# Antibody recognition of a mixed helix-and-loop surface on a NifU N-terminal domain

This site asks a binder to solve several chemical problems at once. An exposed aromatic ring and the small residues near it call for nonpolar contact, but charged side chains flank them. Close by, a histidine and stretches of exposed backbone offer hydrogen bonds only to well-placed partners.

The target is the NifU N-terminal domain-containing protein of an unclassified Candidatus Dependentiae bacterium. NifU proteins serve as scaffolds for assembling iron-sulfur clusters. The structures are computed, and each effect reported here is judged from an interface score given by a structure prediction model; nothing is measured.

Target: MIQANTSLYGDKYAELYKNSPHRRTLANANMTAEAKSPACGDQVTFSGIITDGIITQLAFTGSGSMLSQIFAELLCQYAEKKPASEIFKLTEHDVKTLLPLEMGPTRFALLVFILNGLKEGLSSHA

Starting antibody, heavy chain (HC) and light chain (LC): VH: EVQLQQSGAELVKPGASVKLSCTSSGFNIIDKSIQWVKQRPEEGLEWIGRIFLLIDLIKYDPKFQGKATITVDTSSNTAYLQLNSLTSEDTALYYCTRATNRGTPFFEYWGQGTLVTVSA VL: DIQMTQSPASLSASVGETVTITCRASGNINNQLSWFQQKQGKSPQLLVYSASKLADGVPSRFSGSGSGTQYSLKINSLQPEDFGTYYCQHVTSKSVTFGGGTKLEIK

Predicted complex (target, then binder):
């Protein structure tokens, strides 16, 4: 596993990568979503329990960059206990709000790709 | 109060194209995933694809890639299914439908169906 | 993708009998299965969702059961209005799969 680079991501995000409460599998998930980047090989798989349009539990597993897994964790923290409709309305602008790090367009596109993967997974519940 | 009203029956010749409509009431079509389903006589139900405009999602079952095109006109709250290069295999009843989630997703609201008959 | 195998394809039974229709999934679907009834000339109508939960207004003689890869719809004390075709359905974000259907004819 790649060690966290605290100078690049700060102590907060390095600790979040190390202790990621939503990086787990869910039993009885009724939603799964796979975001596998063809460009860089990063992969995030979301699992969720959706009840009456509400994301009651959300989790992920993943491989690849620390950045993608930190974002997946932050996205789970944001989304859990919310209506799926609030996730569908998130834009690229909201990616910067959720993870306010300076990043180039390639890294930003990866995060947008992950967000769109979650949206697609949730779409069966729309 | 949710309703899906489909266009009338079509009688068409092989090789032609047809465009079916599905007008929604009781909800805004941009906010929901709309599905299309085919049912041939003596055959089961086949999913054609879905459109969910809120997230720019259009998906097709591989069997219908190139055969079917799903579009939406938000101003009329109407989804469309276009079928190209019609053959006798395309003679079927076509439904539009919308899911509702109560634990697991299922297709709760169905249009009345549009019969397409392809004959020489 | 998950394949759904529904059996039997057709079934004849008398009023008052109990019948069972099954769907087998090619992999675990975690109770993400619904049952529909389609009467001739009508759109499909929901009977059961989440494998075992009865839809509003559906008579209690219908019941769903199963888990993992094996699911069943049971109709107790068959009535003349139960004539029609029954389908199971599994929905994901990537695809939608129906069972092949069971045509129920009442003698």
């Amino acid at each position: 596993m790649i060690q966290a680079n605290t100078s690049l991501y700060g102590d907060k995000y390095a600790e979040l990568y190390k202790n990621s409460p939503h990086r787990r599998t869910l039993a009885n998930a009724n939603m799964t979503a796979e975001a596998k980047s063809p460009a860089c090989g990063d992969q995030v798989t979301f699992s969720g329990i959706i009840t009456d349009g509400i994301i009651t539990q959300l989790a992920f597993t993943g491989s690849g960059s620390m950045l993608s897994q930190i974002f997946a964790e932050l996205l789970c923290q944001y989304a859990e206990k919310k209506p799926a409709s609030e996730i569908f309305k998130l834009t690229e602008h909201d990616v910067k709000t959720l993870l306010p790090l300076e990043m180039g367009p390639t890294r930003f596109a990866l995060l947008v790709f992950i967000l769109n993967g979650l949206k697609e997974g949730l779409s069966s519940h729309a | 109060e949710v309703q899906l009203q489909q266009s009338g029956a079509e009688l068409v010749k092989p090789g032609a194209s047809v465009k079916l409509s599905c007008t929604s009431s009781g909800f805004n079509i941009i906010d929901k995933s709309i599905q299309w389903v085919k049912q041939r006589p003596e055959e089961g139900l086949e999913w054609i694809g879905r459109i969910f405009l809120l997230i720019d999602l259009i998906k097709y079952d591989p069997k219908f890639q190139g055969k079917a095109t799903i579009t939406v006109d938000t101003s009329s709250n109407t989804a469309y299914l276009q079928l190209n290069s019609l053959t006798s295999e395309d003679t079927a009843l076509y439904y539009c439908t919308r899911a509702t989630n109560r634990g697991t997703p299922f297709f709760e609201y169905w249009g009345q169906g549009t019969l397409v008959t392809v004959s020489a | 993708d998950i394949q759904m195998t529904q059996s039997p394809a057709s079934l004849s039974a008398s009023v008052g009998e109990t019948v069972t229709i099954t769907c087998r999934a090619s992999g675990n679907i975690n109770n993400q299965l619904s049952w529909f009834q389609q009467k001739q000339g009508k759109s499909p109508q929901l009977l059961v969702y989440s494998a075992s939960k009865l839809a509003d207004g559906v008579p209690s003689r219908f019941s769903g059961s199963g888990s993992g890869t094996q699911y069943s719809l049971k109709i107790n004390s068959l009535q003349p209005e139960d004539f029609g075709t029954y389908y199971c359905q599994h929905v994901t974000s990537k695809s939608v799969t129906f069972g092949g259907g069971t045509k129920l004819e009442i003698k």

Numbering runs sequentially along each chain. In the starting model, HC CDR2 covers the helical part of the site: Phe52, Leu54 and Ile55 pack against target Phe88, Ile55 also meets target Lys119, and Lys59 forms a salt bridge with target Glu120. HC CDR3 lies over target His125 and Asn30. LC CDR1 reaches the backbone of target Ala29 and Asn30, while LC CDR3 touches target Glu120 and Gly121.

## HC Lys32Trp

This edit replaces a flexible, positively charged side chain in HC CDR1 with a large aromatic one. The modelled interaction gets weaker, so Lys32 stays. Lysine only grazes target Ala126, the last residue of the target chain, whereas tryptophan packs against it. The added contact does not explain the loss; the contacts leave its cause open.

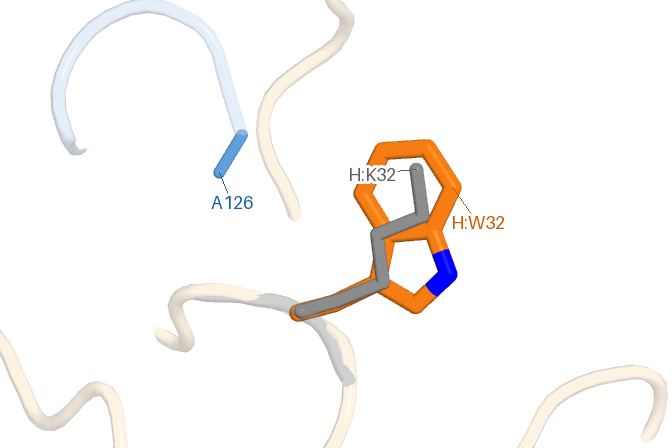
Close-up of HC Lys32Trp with target Ala126, showing the old side chain in gray, the new one in orange and the target residue in blue. Each close-up shows one of several predicted models, with close polar atoms joined by dashes; the text follows the consensus of the predictions, so the two can differ.

## HC Asn101Asp

In HC CDR3, a neutral amide gives way to a negatively charged carboxylate of similar size. The modelled interaction gets stronger, and Asp101 is carried forward. Yet the contacts point the other way. Asn101 packs on target His125, while Asp101 shows no lasting contact in this model. LC Gln32 also loses its hydrogen bond to the backbone of target Asn30, and LC Lys94 its salt bridge with target Glu34. The gain therefore has no visible explanation here.

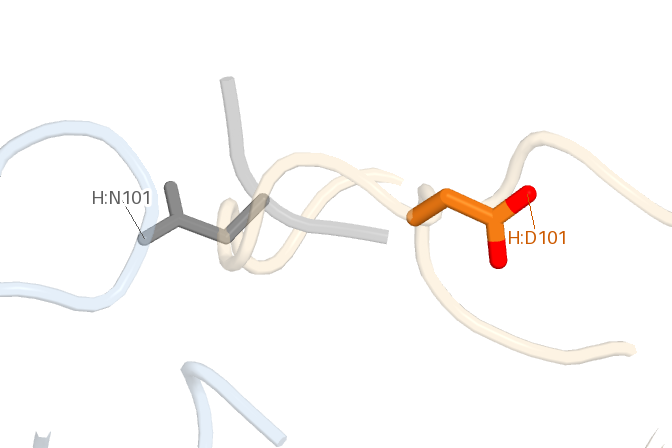
Close-up of HC Asn101Asp, with the old binder laid onto the new pose and no target residue close enough to be drawn.

## HC Arg50Gln

Here a long, charged side chain at the base of HC CDR2 becomes a shorter, neutral one. This makes the modelled interaction much weaker, and Arg50 is kept. Arg50 has only a marginal contact with target Ser124 in the best design so far, and the model does not place Gln50 reliably. Losing arginine's charge and reach may matter, but that contact is too slight to account for so large an effect.

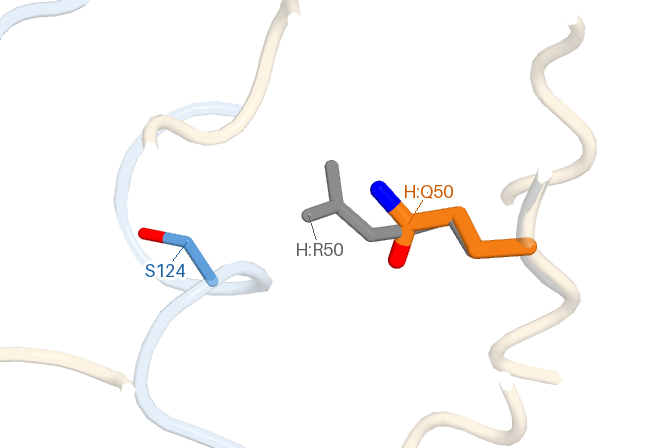
Close-up of HC Arg50Gln, with the variant laid onto the earlier design's pose and target Ser124 drawn.

## HC Arg102Tyr

The edit trades a positive charge in HC CDR3 for an aromatic ring. Tyrosine leaves the modelled interaction weaker, and Arg102 remains. Both residues make a backbone-to-backbone hydrogen bond with target Gly53, and the backbone of HC Gly103 even gains one to target His125. With no contact lost, the likelier cost is the missing positive charge near target Asp52.

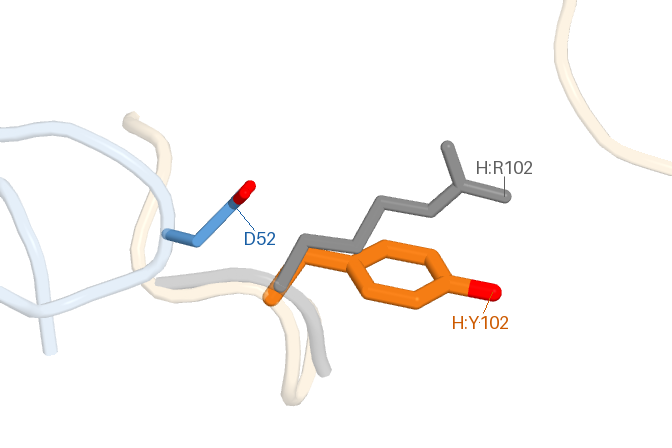
Close-up of HC Arg102Tyr with target Asp52.

## HC Pro105Tyr

A compact, rigid residue of HC CDR3 is exchanged for a bulky aromatic one. The result is a weaker modelled interaction, so Pro105 stays. Proline packs on target Ser124 and His125; tyrosine keeps both contacts and adds target Asn30. Elsewhere, HC Arg50 gains a hydrogen bond to target Ser123, and LC Ser93 packs on target Glu120. More contact does not bring a better prediction, perhaps because the loop loses proline's rigidity.

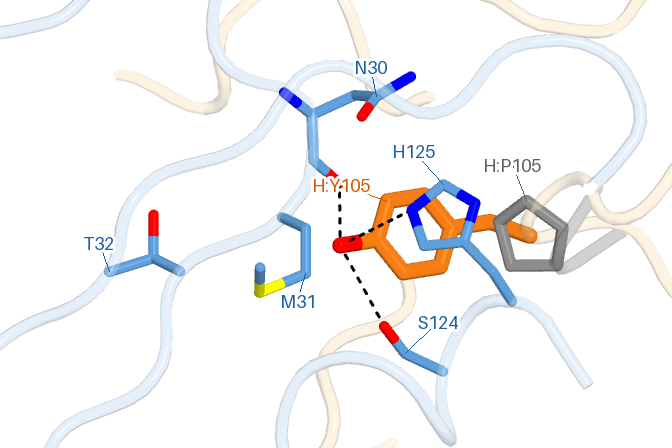
Close-up of HC Pro105Tyr with target Asn30, Met31, Thr32, Ser124 and His125.

## HC Ala99Val with HC Glu108Asp

Two HC CDR3 edits come together: one enlarges a small nonpolar side chain, and the other shortens an acidic one. The modelled interaction gets much stronger, and both edits are carried forward. Ala99 barely reaches target Ala126, while Val99 packs on both His125 and Ala126 of the target. HC Ser33 also gains a hydrogen bond to the backbone of Ala126. Residue 108 has no lasting target contact in either form. Valine's larger nonpolar surface is a plausible source of the gain, but the two edits are not tested apart.

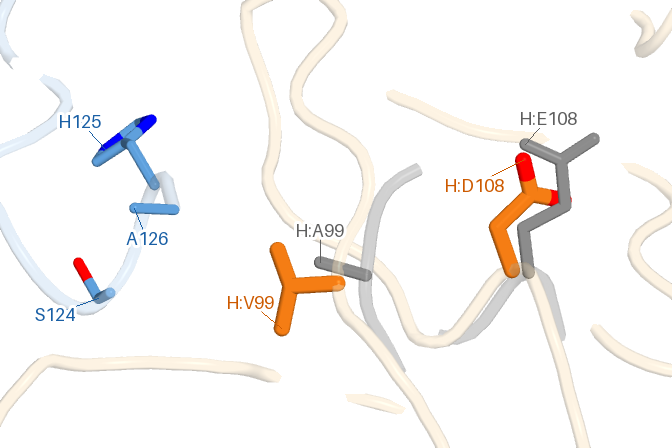
Close-up of HC Ala99Val and HC Glu108Asp with target Ser124, His125 and Ala126.

## HC Phe52Val

This edit puts a smaller, branched side chain in place of an aromatic ring in HC CDR2. The modelled interaction becomes much weaker, and Phe52 is retained. Phe52 packs on target Phe88, Ser123 and Ala126, whereas the position of Val52 is not predicted with confidence. Valine is nonpolar too, so the loss probably reflects its smaller size and missing ring.

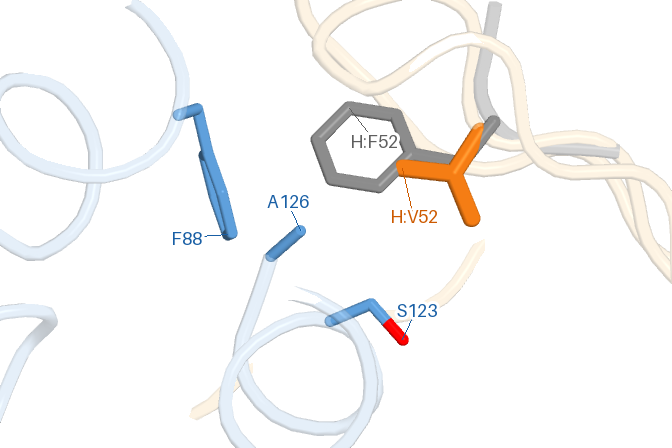
Close-up of HC Phe52Val with target Phe88, Ser123 and Ala126.

## HC Ile55Asp with HC Pro105Thr

One edit places a negative charge where HC CDR2 has a nonpolar side chain; the other replaces the HC CDR3 proline with threonine. Together they make the modelled interaction much weaker, and neither is kept. Ile55 packs on target Phe88 and Lys119, and Pro105 on target Ser124 and His125. Neither replacement is placed reliably. An acid could in principle attract Lys119, but it suits the ring of Phe88 poorly. How much each edit costs cannot be told from this pair.

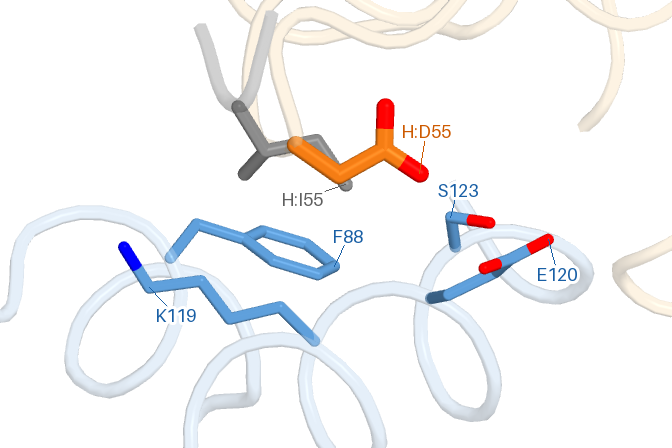
Close-up of HC Ile55Asp, with the variant laid onto the earlier design's pose and target Phe88, Lys119, Glu120 and Ser123 drawn.

## HC Asp101Asn

The carboxylate at position 101 returns to the neutral amide, now beside Val99 and Asp108. The modelled interaction gets much weaker, and Asp101 stays. In the best design so far, the Asp101 side chain hydrogen-bonds to the backbone of target Asp52 and Gly53, and it both hydrogen-bonds to and packs on target His125. Asn101 keeps the His125 contacts but loses those to the loop backbone. HC Ser33 gains a backbone-to-backbone hydrogen bond with target Ala126, which does not make up the difference. The negative charge seems to be what the amide cannot replace.

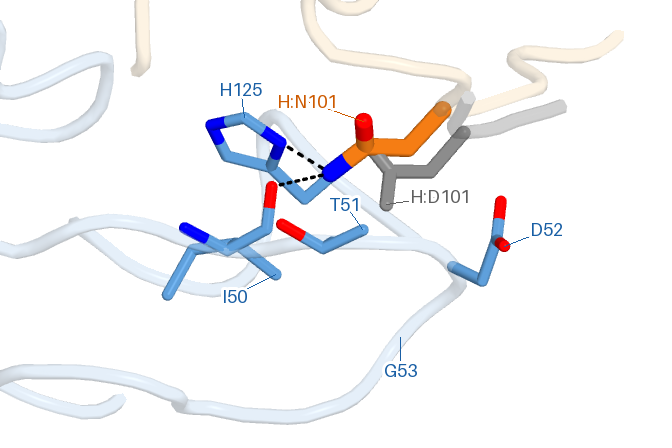
Close-up of HC Asp101Asn with target Ile50, Thr51, Asp52, Gly53 and His125.

## HC Ile55Thr

Threonine is branched like isoleucine, but smaller and partly polar. It makes the modelled interaction much weaker, and Ile55 is retained. The packing on target Phe88 and Lys119 has no reliable counterpart in the variant. Tested alone, this edit suggests that position 55 needs a larger, fully nonpolar side chain.

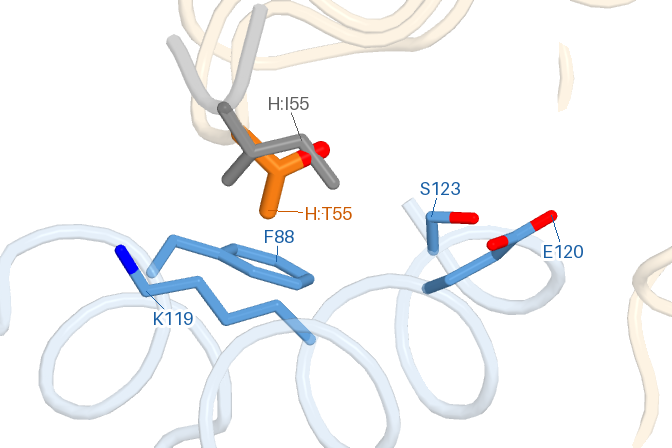
Close-up of HC Ile55Thr, with the variant laid onto the earlier design's pose and target Phe88, Lys119, Glu120 and Ser123 drawn.

## HC Arg102Ser

A small polar residue takes the place of the arginine in HC CDR3. The modelled interaction is weaker as a result, and Arg102 stays. Arg102 only brushes target Asp52, while Ser102 forms a backbone-to-backbone hydrogen bond with it, and HC Lys59 now packs on target Glu120. Next door, however, the Asp101 side chain loses its hydrogen bonds to the Asp52 and Gly53 backbone and to His125, keeping only a backbone-to-backbone bond with Gly53. Those losses probably outweigh the gains.

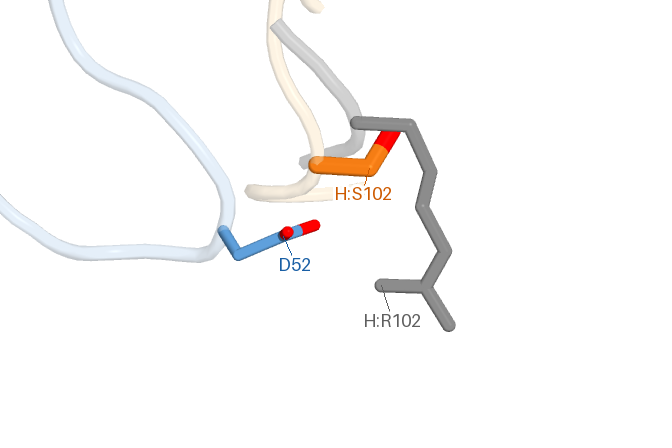
Close-up of HC Arg102Ser with target Asp52.

## HC Asp101Gln with HC Arg102Tyr

This pair swaps the acid for a longer, neutral amide and the neighboring arginine for tyrosine. The modelled interaction gets much weaker, and the best design so far is unchanged. Gln101 retains only a backbone-to-backbone hydrogen bond with target Gly53, and Tyr102 barely meets target Asp52. The HC Gly103 backbone gains a hydrogen bond to target His125, but HC Ser33 loses its own to the Ala126 backbone. Losing the charge at 101 is a likely contributor, though the edits' shares remain unresolved.

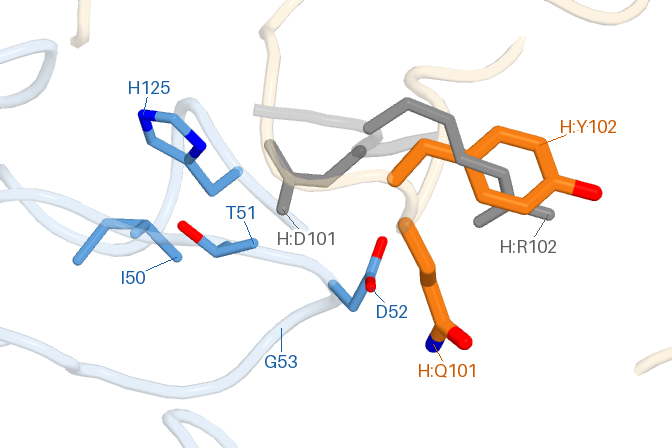
Close-up of HC Asp101Gln and HC Arg102Tyr with target Ile50, Thr51, Asp52, Gly53 and His125.

## HC Arg102His with HC Gly103Leu

Histidine replaces arginine while leucine adds a side chain at the adjacent glycine. The modelled interaction again becomes much weaker, and both original residues stay. His102 gains a hydrogen bond to target Asp52, and the backbone at 103 keeps its bond to target Asn30 while adding one to His125. Asp101, however, loses its side-chain bond to the Asp52 backbone and all contact with His125, shifting toward backbone bonds with Asp52 and Gly53. The disturbed acid may explain the loss, but not which edit causes it.

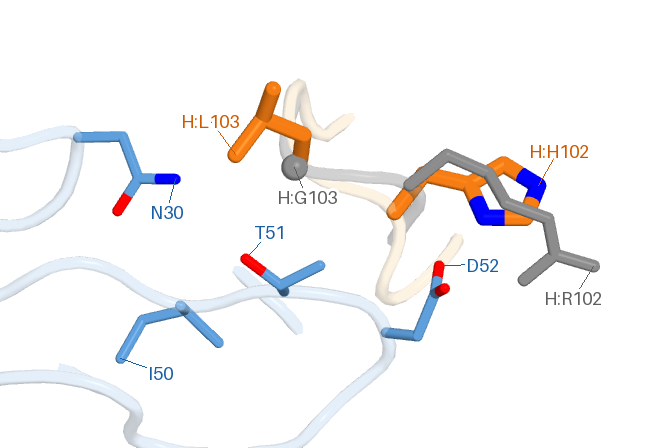
Close-up of HC Arg102His and HC Gly103Leu with target Asn30, Ile50, Thr51 and Asp52.

## HC Ser33Val with LC Ser93Asn

The HC CDR1 edit exchanges a small hydroxyl side chain for a nonpolar one; the LC CDR3 edit enlarges a serine to asparagine. The modelled interaction gets much weaker, and neither edit is adopted. Val33 packs on target Ala126 but cannot make serine's side-chain hydrogen bond to its backbone. Asn93 still touches target Gly121 but no longer Glu120, and HC Val99 loses its packing on His125. The lost hydrogen bond is a reasonable suspect, not an isolated cause.

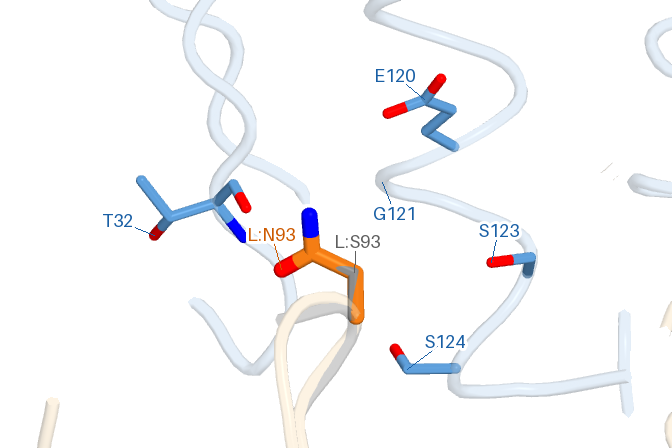
Close-up of LC Ser93Asn with target Thr32, Glu120, Gly121, Ser123 and Ser124.

## The overall best design

The best design overall carries HC Asn101Asp, HC Ala99Val and HC Glu108Asp. Its modelled interaction is much stronger than that of the starting antibody.

Final antibody, HC and LC: VH: EVQLQQSGAELVKPGASVKLSCTSSGFNIIDKSIQWVKQRPEEGLEWIGRIFLLIDLIKYDPKFQGKATITVDTSSNTAYLQLNSLTSEDTALYYCTRVTDRGTPFFDYWGQGTLVTVSA VL: DIQMTQSPASLSASVGETVTITCRASGNINNQLSWFQQKQGKSPQLLVYSASKLADGVPSRFSGSGSGTQYSLKINSLQPEDFGTYYCQHVTSKSVTFGGGTKLEIK

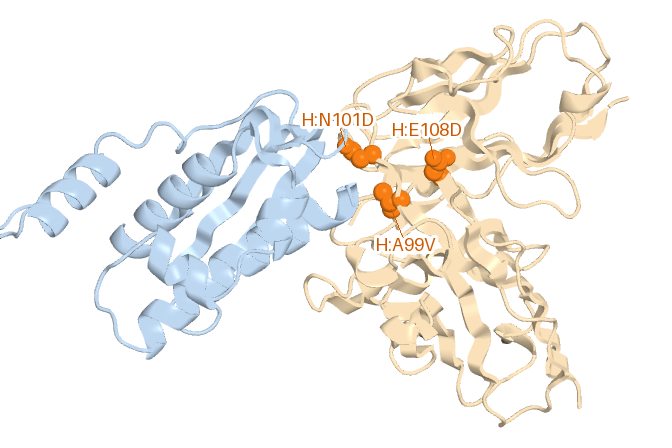
The whole final complex, with the target in pale blue, the binder in pale orange and the side chains that differ from the start as orange spheres.

## What this target wants from a binder

The predictions favor a nonpolar HC CDR2 surface over target Phe88. Position 52 needs a large aromatic side chain, since valine falls short, and position 55 needs a sizeable nonpolar one. Leu54 and the Lys59 salt bridge with target Glu120 belong to the same surface, but they are not tested by substitution.

In HC CDR3, position 101 calls for aspartate: the gain on introducing it and the loss on removing it agree, although the first model does not show why. Arginine is preferred at 102, where tyrosine and serine each weaken the prediction and histidine fails alongside another edit. Proline is favored over tyrosine at 105; threonine there is tested only in a pair. Valine at 99 looks useful against target His125 and Ala126, with the caveat that it arrives with Glu108Asp.

Arg50 and Lys32 are also best left alone, even though their target contacts are slight. Serine at HC 33 and LC 93 is the safer choice, but those positions are changed only together. Above all, the predictions warn against judging an edit by added contacts: several variants gain them and still score worse.